# Substitutions in a nanobody designed against a Pseudomonas DUF3077 protein

## The starting design

The starting design was a 117-residue nanobody (VHH) modelled against a DUF3077 domain-containing protein from Pseudomonas.

Target sequence: MKLKTTGVATFACDTPKGKVELLRVMPGLAAEEVLQDVVKMLSCMTELTRRAMARPDDVEVLMRSGYYLNGMAKALVEDLLLGLHGESGATAH

Starting nanobody: QVQLVESGGGLVQAGGSLRLSCAASGITVSDYAIAWYRQDPGKQRALVARIYDDGDTYYDDSVKGRFTISRDNAKNTVHLQMNSLKPEDTAVYYCNAINKDTKDQYWGQGTQVTVSS

Co-folded model of the target and the binder:
């Protein structure tokens, strides 16, 4: 696959003062490698969720970890989708 | 209607310079991440440089120190100053605009740059 990240998508985190953009996707990363990492992030989120259901005392930290992994995975996928749309390519509408 | 119009391409000797311009209509360039991509025959477009809405810039390693991206908000135009050109820089160069919030994306029609030895 020749698709690469555009570097435009961001992860925005909720704070008491509103959303803050914490991270930007690096441009030029190969899509297949990025998607493999996204699959790993989703797998980690599944395990974090399972452990949170079993360990009430740890729920906050486990779900907070999942929140950041979800945000990063979403940003990576959104960035690749921007790249796919750009590759189909006509600019006049 | 949104348009991005590239200009400034052409034929130049190795070691020379060109200045590409991307004039935008229908959008305000400072609301967008504006980039230059290049396309070699038979290959996909590759990112060369990007200027973000906050003014931050990104350059591919192959052009750092030789190319400079800049934005003129008053003229609603983005430029790529291309110095110390090499035959390897020969390609069609495209202007690209992406708004990270709305996901709107636009491309220009491209301008040919040819660097002869």
């Amino acid at each position: 696959m020749k698709l690469k990240t555009t570097g435009v998508a961001t992860f925005a985190c909720d704070t008491p003062k509103g959303k803050v953009e914490l991270l930007r996707v690096m441009p030029g990363l190969a899509a297949e490698e990025v998607l493999q990492d996204v699959v790993k992030m989703l797998s980690c989120m599944t395990e974090l969720t399972r452990r949170a259901m079993a360990r009430p005392d740890d729920v906050e930290v486990l779900m907070r970890s999942g929140y950041y992994l979800n945000g990063m995975a979403k940003a990576l996928v959104e960035d690749l989708l921007l790249g796919l749309h750009g590759e189909s390519g006509a600019t006049a509408h | 209607q949104v348009q991005l119009v590239e200009s400034g391409g052409g034929l130049v000797q190795a070691g020379g310079s060109l200045r590409l311009s991307c004039a935008a209509s229908g959008i305000t360039v400072s609301d967008y991440a504006i980039a230059w991509y290049r396309q070699d025959p038979g290959k996909q477009r590759a990112l060369v440089a990007r200027i973000y809405d906050d003014g931050d810039t990104y350059y591919d390693d192959s052009v750092k120190g030789r190319f400079t991206i800049s934005r003129d908000n008053a003229k609603n135009t983005v430029h790529l100053q291309m110095n110390s050109l090499k035959p390897e820089d020969t390609a069609v160069y495209y202007c690209n605009a992406i708004n990270k919030d709305t996901k709107d994306q636009y491309w220009g029609q491209g301008t040919q740059v040819t660097v002869s030895s």

Numbering runs sequentially along each chain, not by an antibody scheme. Every structure and binding outcome here was predicted, and nothing was measured.

The nanobody's CDR2 lay against the target's Thr6–Val8 loop, Arg24 and Pro27. CDR3 reached the target's Val8, Glu21 and helical Leu82, while framework Trp107 met the target's Gly86 and Thr91. Each mutant was made from the running best, initially this design, and compared with it.

## Arginine 50 to aspartate

Arg50 in CDR2 hydrogen-bonded to the backbone of target Thr6 and packed against Val8. With aspartate there, predicted binding was reduced. Asp50 only grazed the target's Thr6 and Pro27, and binder Tyr52 lost its bond to target Gly7. Aspartate was probably too short, and it cannot donate a hydrogen bond to a backbone carbonyl.

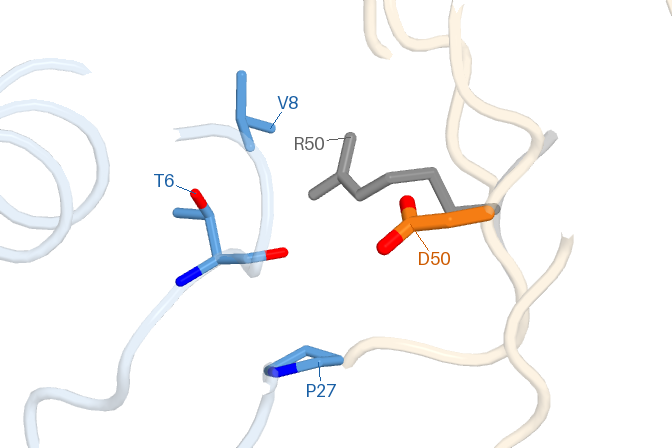
Arginine 50 to aspartate near Thr6, Val8 and Pro27, with the old side chain gray, the new one orange and target residues blue. Throughout, dashed lines are the polar contacts of just the one model drawn; only those that persist from model to model count as bonds in the text.

## Aspartate 56 to glutamate, isoleucine 98 to histidine, glutamine 105 to leucine

Asp56 in CDR2 formed a salt bridge with target Arg24. In CDR3, Ile98 packed on the target's Val8 and Leu82, and Gln105 hydrogen-bonded to the Leu82 backbone. The mutant was a poorer predicted binder. His98 kept isoleucine's partners, and Leu105 gained the target's His85 and Ala92, but Glu56 lost the salt bridge. That loss may have outweighed the gains, though no substitution was isolated.

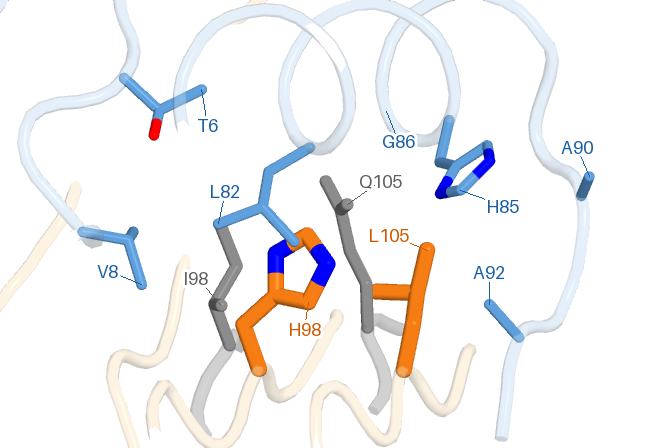
Glutamine 105 to leucine and isoleucine 98 to histidine, with target Val8, Leu82, His85 and Ala92.

## Arginine 50 to histidine, aspartate 54 to glutamate, lysine 100 to proline

Arg50 held the target's Thr6 and Val8, while Asp54 in CDR2 and Lys100 in CDR3 formed salt bridges with target Arg24 and Glu21, respectively. By the model, this mutant was less likely to bind. Glu54 kept its bridge, but His50 and Pro100 hardly reached the target, so removing the long basic side chains was a plausible cause.

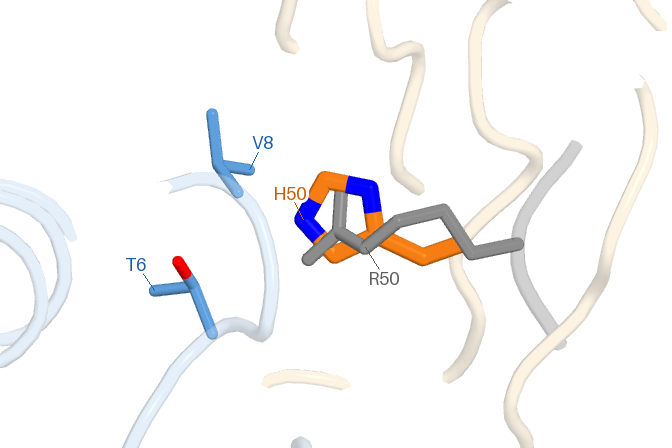
Arginine 50 to histidine beside target Thr6 and Val8.

## Aspartate 101 to proline, tyrosine 106 to phenylalanine

In CDR3, Asp101 sat near the like-charged target Glu21, and Tyr106 brushed target Thr91. The pair of substitutions was computed to be unfavorable. Pro101 had no stable contact, Phe106 only skimmed target Ala92, and binder Lys100 stopped packing on Glu21. Proline may have constrained the loop enough to outweigh any relief of charge repulsion.

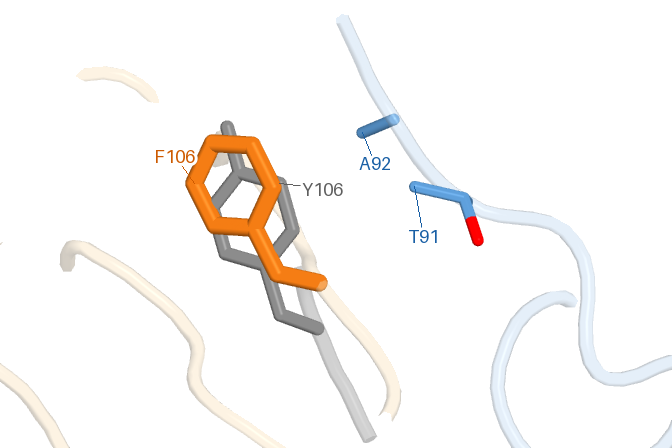
Tyrosine 106 to phenylalanine beside target Thr91 and Ala92.

## Tyrosine 52 to histidine

Tyr52 in CDR2 packed on the target's Gly7 and Arg24 and hydrogen-bonded to the Gly7 backbone. Histidine improved predicted binding, and this mutant became the running best. His52 both packed on Arg24 and hydrogen-bonded to it, while binder Lys100 shifted its packing from target Glu21 to Thr10. The smaller ring may have suited Arg24 in this version of the loop.

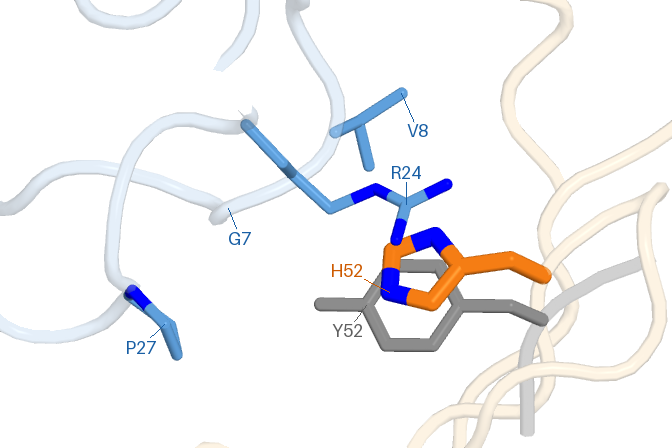
Tyrosine 52 to histidine among target Gly7, Val8, Arg24 and Pro27.

## Alanine 33 to threonine, isoleucine 98 to proline

Ala33 in CDR1 rested on target Val8, and Ile98 contacted the target's Thr6, Val8 and Leu82. Predicted binding was sharply reduced, and the mutant could not be placed reliably on the target. Proline may have distorted the base of CDR3, or threonine may have crowded Val8, but there were no dependable contacts to tell.

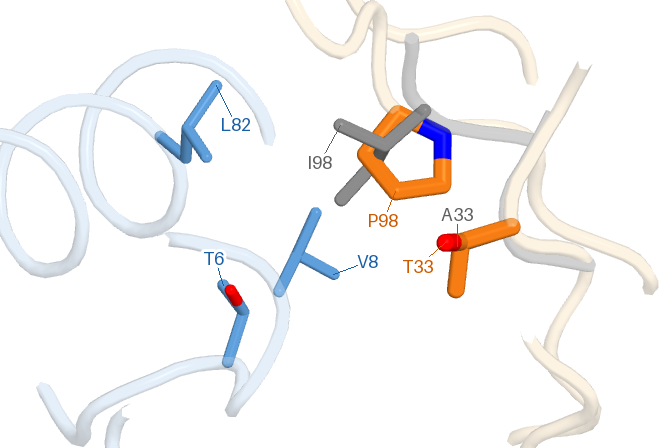
Isoleucine 98 to proline and alanine 33 to threonine, overlaid on the earlier pose with target Thr6, Val8 and Leu82.

## Aspartate 54 to threonine, glutamine 105 to methionine, tyrosine 106 to aspartate

Asp54 paired with target Arg24, Gln105 bonded to the backbone of target Leu82, and Tyr106 now packed on and hydrogen-bonded to target His93. The mutant was a better predicted binder and became the running best.

The pose shifted. Met105 packed on the target's Leu82, His85, Gly86 and Ala92, with a backbone hydrogen bond to Ala92, and framework Tyr37, Gln44 and Arg45 engaged the target's Gly86 and Glu87. Thr54 hydrogen-bonded to Arg24, Asp106 had no steady partner, and Arg50 lost its bond to target Thr6. Broader coverage of the helix end probably helped, although this mutant alone could not assign the credit.

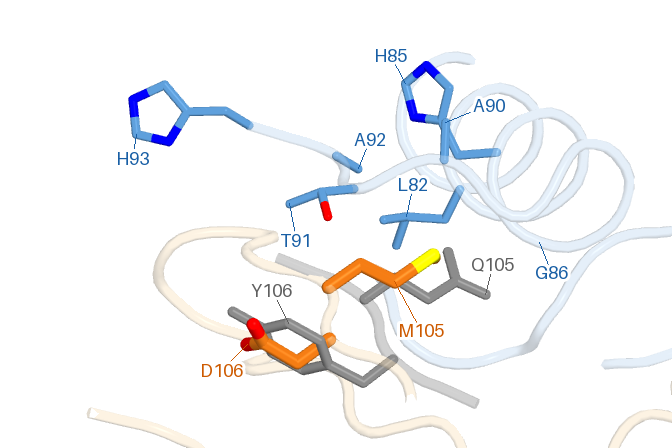
Glutamine 105 to methionine and tyrosine 106 to aspartate, with target Leu82, His85, Gly86, Ala92 and His93.

## Tyrosine 58 to asparagine, aspartate 101 to glutamate

Tyr58 in CDR2 covered the target's Pro27 and Gly28, and Asp101 remained near target Glu21. Predicted binding was essentially unchanged, so the running best stayed. Asn58 still touched Pro27, and Glu101 made no lasting contact. Either both positions were tolerant, or lost packing offset lessened repulsion.

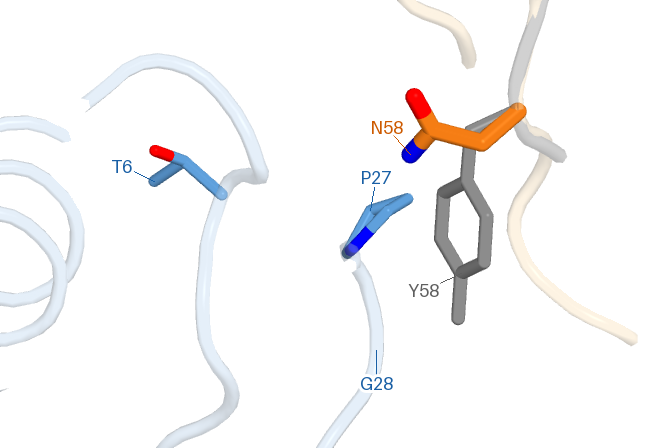
Tyrosine 58 to asparagine near target Pro27 and Gly28.

## Histidine 52 to tryptophan, tyrosine 58 to methionine

In the current pose, His52 packed on the target's Gly7 and Val8, and Tyr58 on Pro27 and Gly28. The mutant was about as likely to bind, by the model, and was not kept. Trp52 hydrogen-bonded to the Gly7 backbone and reached target Arg24 and Pro27, while Met58 retained only Pro27. Position 52 apparently had room for a larger ring.

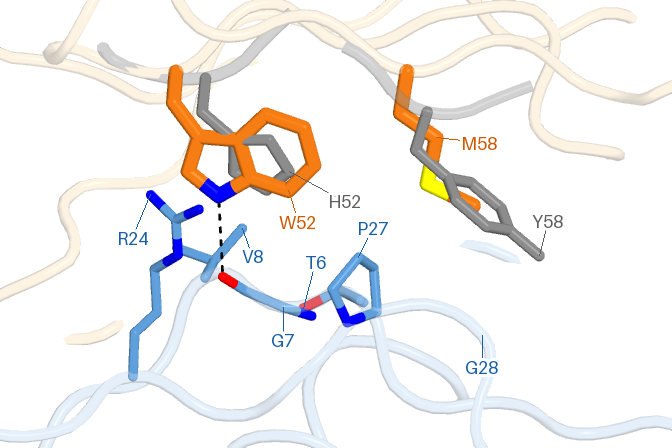
Histidine 52 to tryptophan and tyrosine 58 to methionine, with target Gly7, Val8, Arg24, Pro27 and Gly28.

## Threonine 102 to isoleucine, aspartate 104 to tyrosine

In CDR3, Thr102 had no regular target contact, and Asp104 lightly touched the target's Ala92 and His93. The substitutions were computed to be strongly unfavorable, leaving no trustworthy binding pose. The sparse original contacts did not explain this. These small polar residues may have supported the loop's shape.

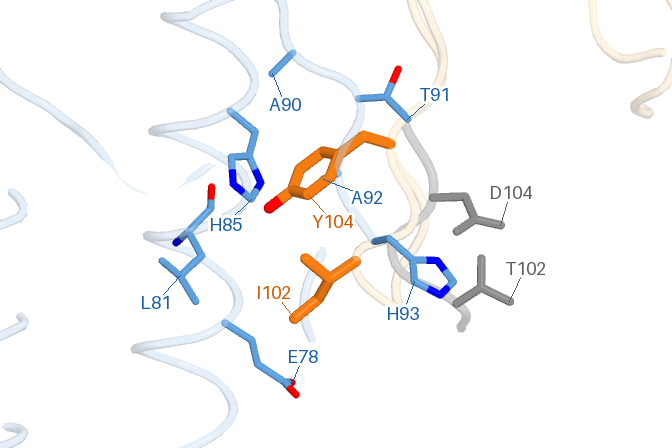
Aspartate 104 to tyrosine and threonine 102 to isoleucine, overlaid on the earlier pose near target Glu78, His85, Ala92 and His93.

## Histidine 52 to tyrosine, aspartate 53 to tryptophan

His52 lay on the target's Gly7 and Val8, while its CDR2 neighbor Asp53 had no consistent partner. Predicted binding improved, making this the running best. Tyr52 hydrogen-bonded to the backbone of target Thr6 and packed on Gly7, Val8 and Arg24. Trp53 also covered Val8 and Arg24, and binder Lys100 lost its bridge to target Glu21.

Aromatic faces suit both valine and arginine's flat, charged end. Since histidine had earlier outperformed tyrosine, the gain probably came from Trp53 or from the pair in the shifted pose.

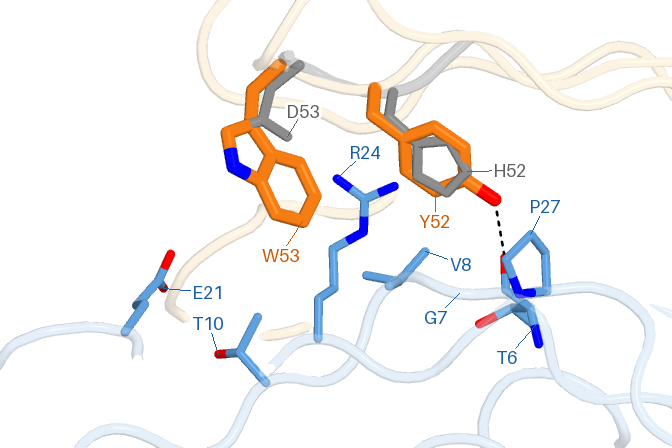
Histidine 52 to tyrosine and aspartate 53 to tryptophan, with target Thr6, Gly7, Val8 and Arg24.

## Tyrosine 52 to glutamine

Tyr52 now bonded to target Thr6 and packed across Gly7, Val8 and Arg24. Glutamine gave a poorer predicted binder. It hydrogen-bonded to the Thr6 and Gly7 backbones but lost the packing, and binder Asp56 lost its bridge to Arg24. Hydrogen bonds alone seemed unable to replace the ring.

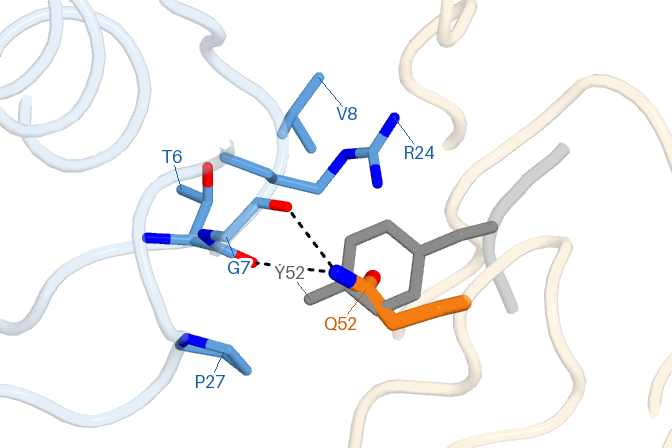
Tyrosine 52 to glutamine near target Thr6, Gly7, Val8 and Arg24.

## Tyrosine 52 to lysine

The same tyrosine, spanning the target's Thr6–Val8 loop and Arg24, was replaced with lysine. Predicted binding fell. Lys52 bonded to the Gly7 backbone but brought a positive charge close to Arg24, and binder Trp53 no longer packed on that arginine. Repulsion probably compounded the loss of the ring.

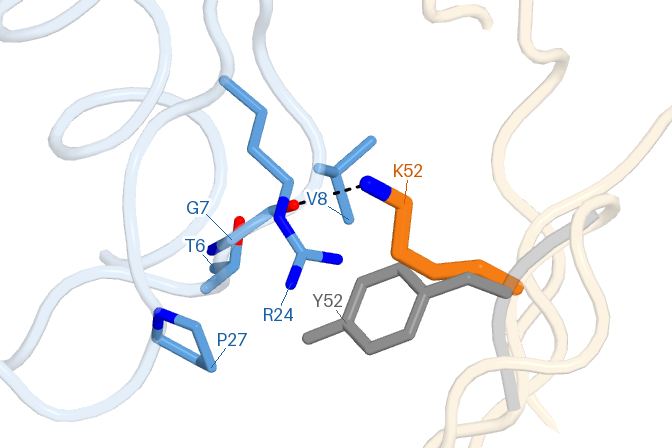
Tyrosine 52 to lysine near target Gly7, Val8 and Arg24.

## Arginine 50 to tyrosine, tryptophan 53 to glutamine

Arg50 packed on target Val8, and Trp53 on both Val8 and Arg24. The mutant was much less likely to bind, by the model. Tyr50 contacted the target's Thr6 and Val8, whereas Gln53 made no steady contact. Losing tryptophan's broad surface was a likely cause, though removing the arginine may also have mattered.

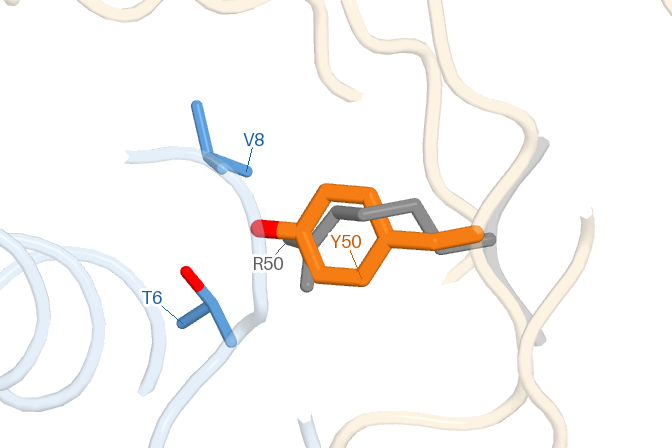
Arginine 50 to tyrosine beside target Thr6 and Val8.

## Methionine 105 to glutamine

Met105 packed on the target's Leu82, His85 and Gly86 and shared a backbone hydrogen bond with Ala92. Restoring glutamine greatly reduced predicted binding. Gln105 only bonded to the Leu82 backbone, and binder Arg45, Asp104 and Trp107 lost contacts with target Glu87, His93 and Gly89, respectively. This single substitution showed that methionine mattered, probably because its flexible, nonpolar side chain seated the surrounding interface.

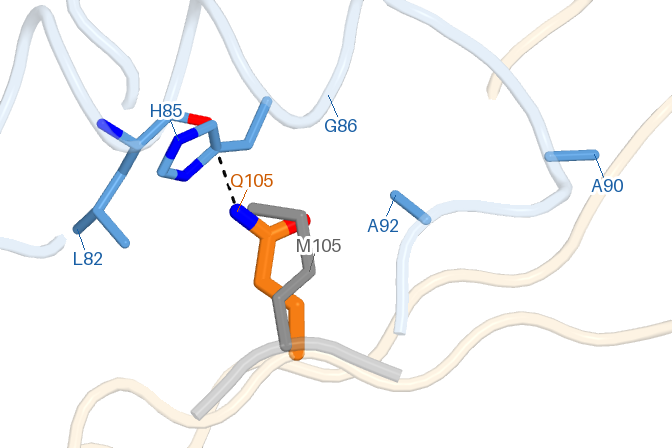
Methionine 105 to glutamine, with target Leu82, His85, Gly86 and Ala92.

## Threonine 54 to aspartate

Thr54 by now made only glancing contact with target Arg24. Restoring aspartate left predicted binding about the same, and threonine was retained. Asp54 formed a salt bridge with Arg24, which perhaps added little because binder Asp56 already paired with that arginine.

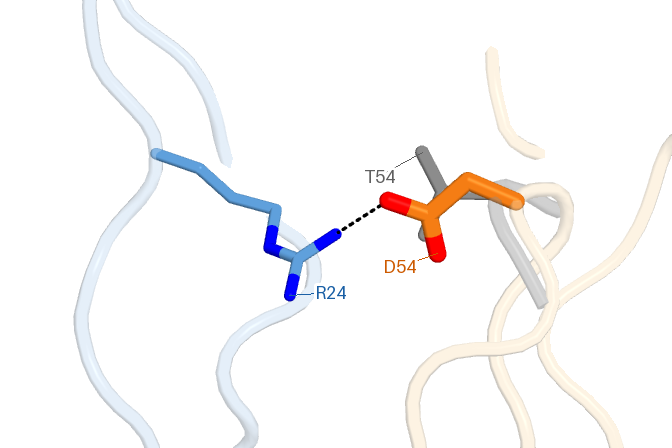
Threonine 54 to aspartate beside target Arg24.

## Tyrosine 52 to asparagine, aspartate 104 to serine

Tyr52 covered the target's Thr6–Val8 loop and Arg24, and Asp104 packed on target His93. The result was a far poorer predicted binder. Asn52 scarcely reached Arg24, and Ser104 only brushed the target's Ala92 and His93. Shortening both side chains probably loosened separate patches at once.

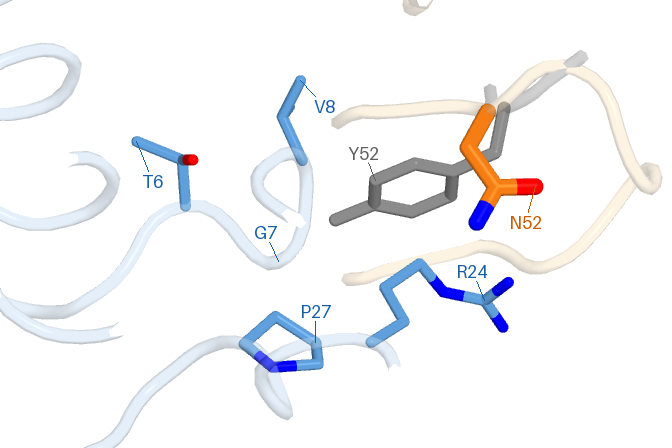
Tyrosine 52 to asparagine near target Thr6, Gly7, Val8 and Arg24.

## Lysine 103 to leucine

Lys103 in CDR3 packed on the target's Val8, Ala9 and Leu82. Leucine was computed to be roughly neutral and was not carried forward. Leu103 packed on target Glu78 and Leu82, while binder Ala33 and Ile98 gained contacts with Val8 and Leu82, respectively. Lysine's carbon chain seemed to matter more than its charge.

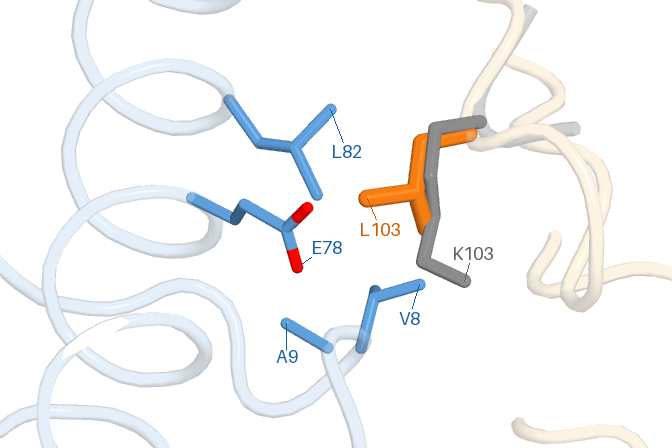
Lysine 103 to leucine among target Val8, Ala9, Glu78 and Leu82.

## Tyrosine 52 to aspartate, tyrosine 58 to glutamate, aspartate 101 to asparagine

Tyr52 lay across the target's Thr6–Val8 loop and Arg24, Tyr58 covered Pro27 and Gly28, and Asp101 neighbored target Glu21. Predicted binding was reduced. Asp52 formed a salt bridge with Arg24 as binder Asp56 lost its own. Glu58 touched Pro27 and bonded to the Gly28 backbone, and Asn101 hardly met Glu21. Exchanging one bridge for another probably could not repay the lost aromatic packing.

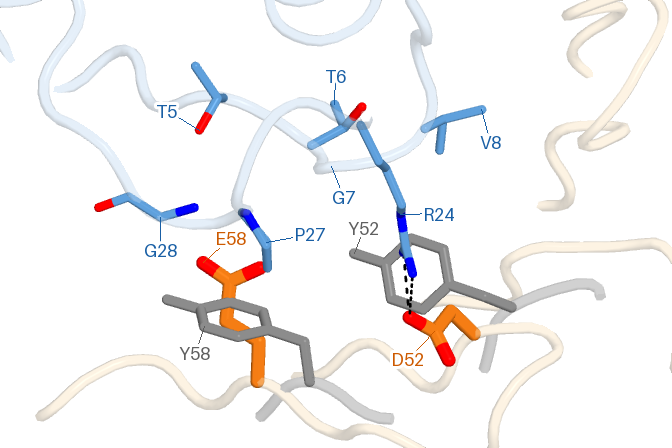
Tyrosine 52 to aspartate and tyrosine 58 to glutamate, with target Thr6, Val8, Arg24, Pro27 and Gly28.

## The best design

The best design came from the mutant that introduced Tyr52 and Trp53 together. It was a far better predicted binder than the start, with a confidently modelled interface. It carried aspartate 53 to tryptophan, aspartate 54 to threonine, glutamine 105 to methionine and tyrosine 106 to aspartate, while position 52 had returned to tyrosine.

Final nanobody: QVQLVESGGGLVQAGGSLRLSCAASGITVSDYAIAWYRQDPGKQRALVARIYWTGDTYYDDSVKGRFTISRDNAKNTVHLQMNSLKPEDTAVYYCNAINKDTKDMDWGQGTQVTVSS

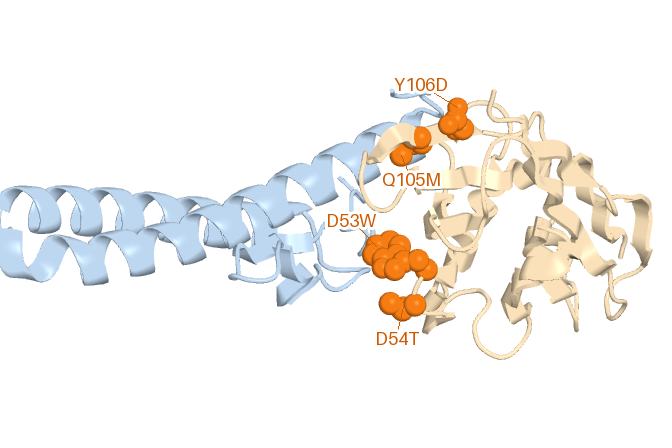
The final complex, with the target pale blue, the binder pale orange and side chains that differ from the start as orange spheres.

## What the target wants from a binder

The predictions favored packing on two patches. At the target's Thr6–Val8 loop and Arg24, they favored a ring at binder position 52 together with tryptophan at 53, supported by Arg50 and Ile98 on Val8 and by Asp56 paired with Arg24. At the target's helix end and tail, from Leu82 to His93, they favored methionine at 105, flanked by Asp104 and Asp106 on His93 and by framework Tyr37, Gln44, Arg45 and Trp107. Leucine at 105 made similar contacts but was only tried in a combination that fared worse.

Binder positions 54, 58 and 103 appeared more tolerant, and an extra salt bridge to target Arg24 brought no predicted gain. The predictions argued against nonaromatic polar or charged residues at 52, aspartate at 50 and glutamine at 105. Prolines in CDR3 and replacements of Asp104 also looked risky, although those were only tested alongside other substitutions.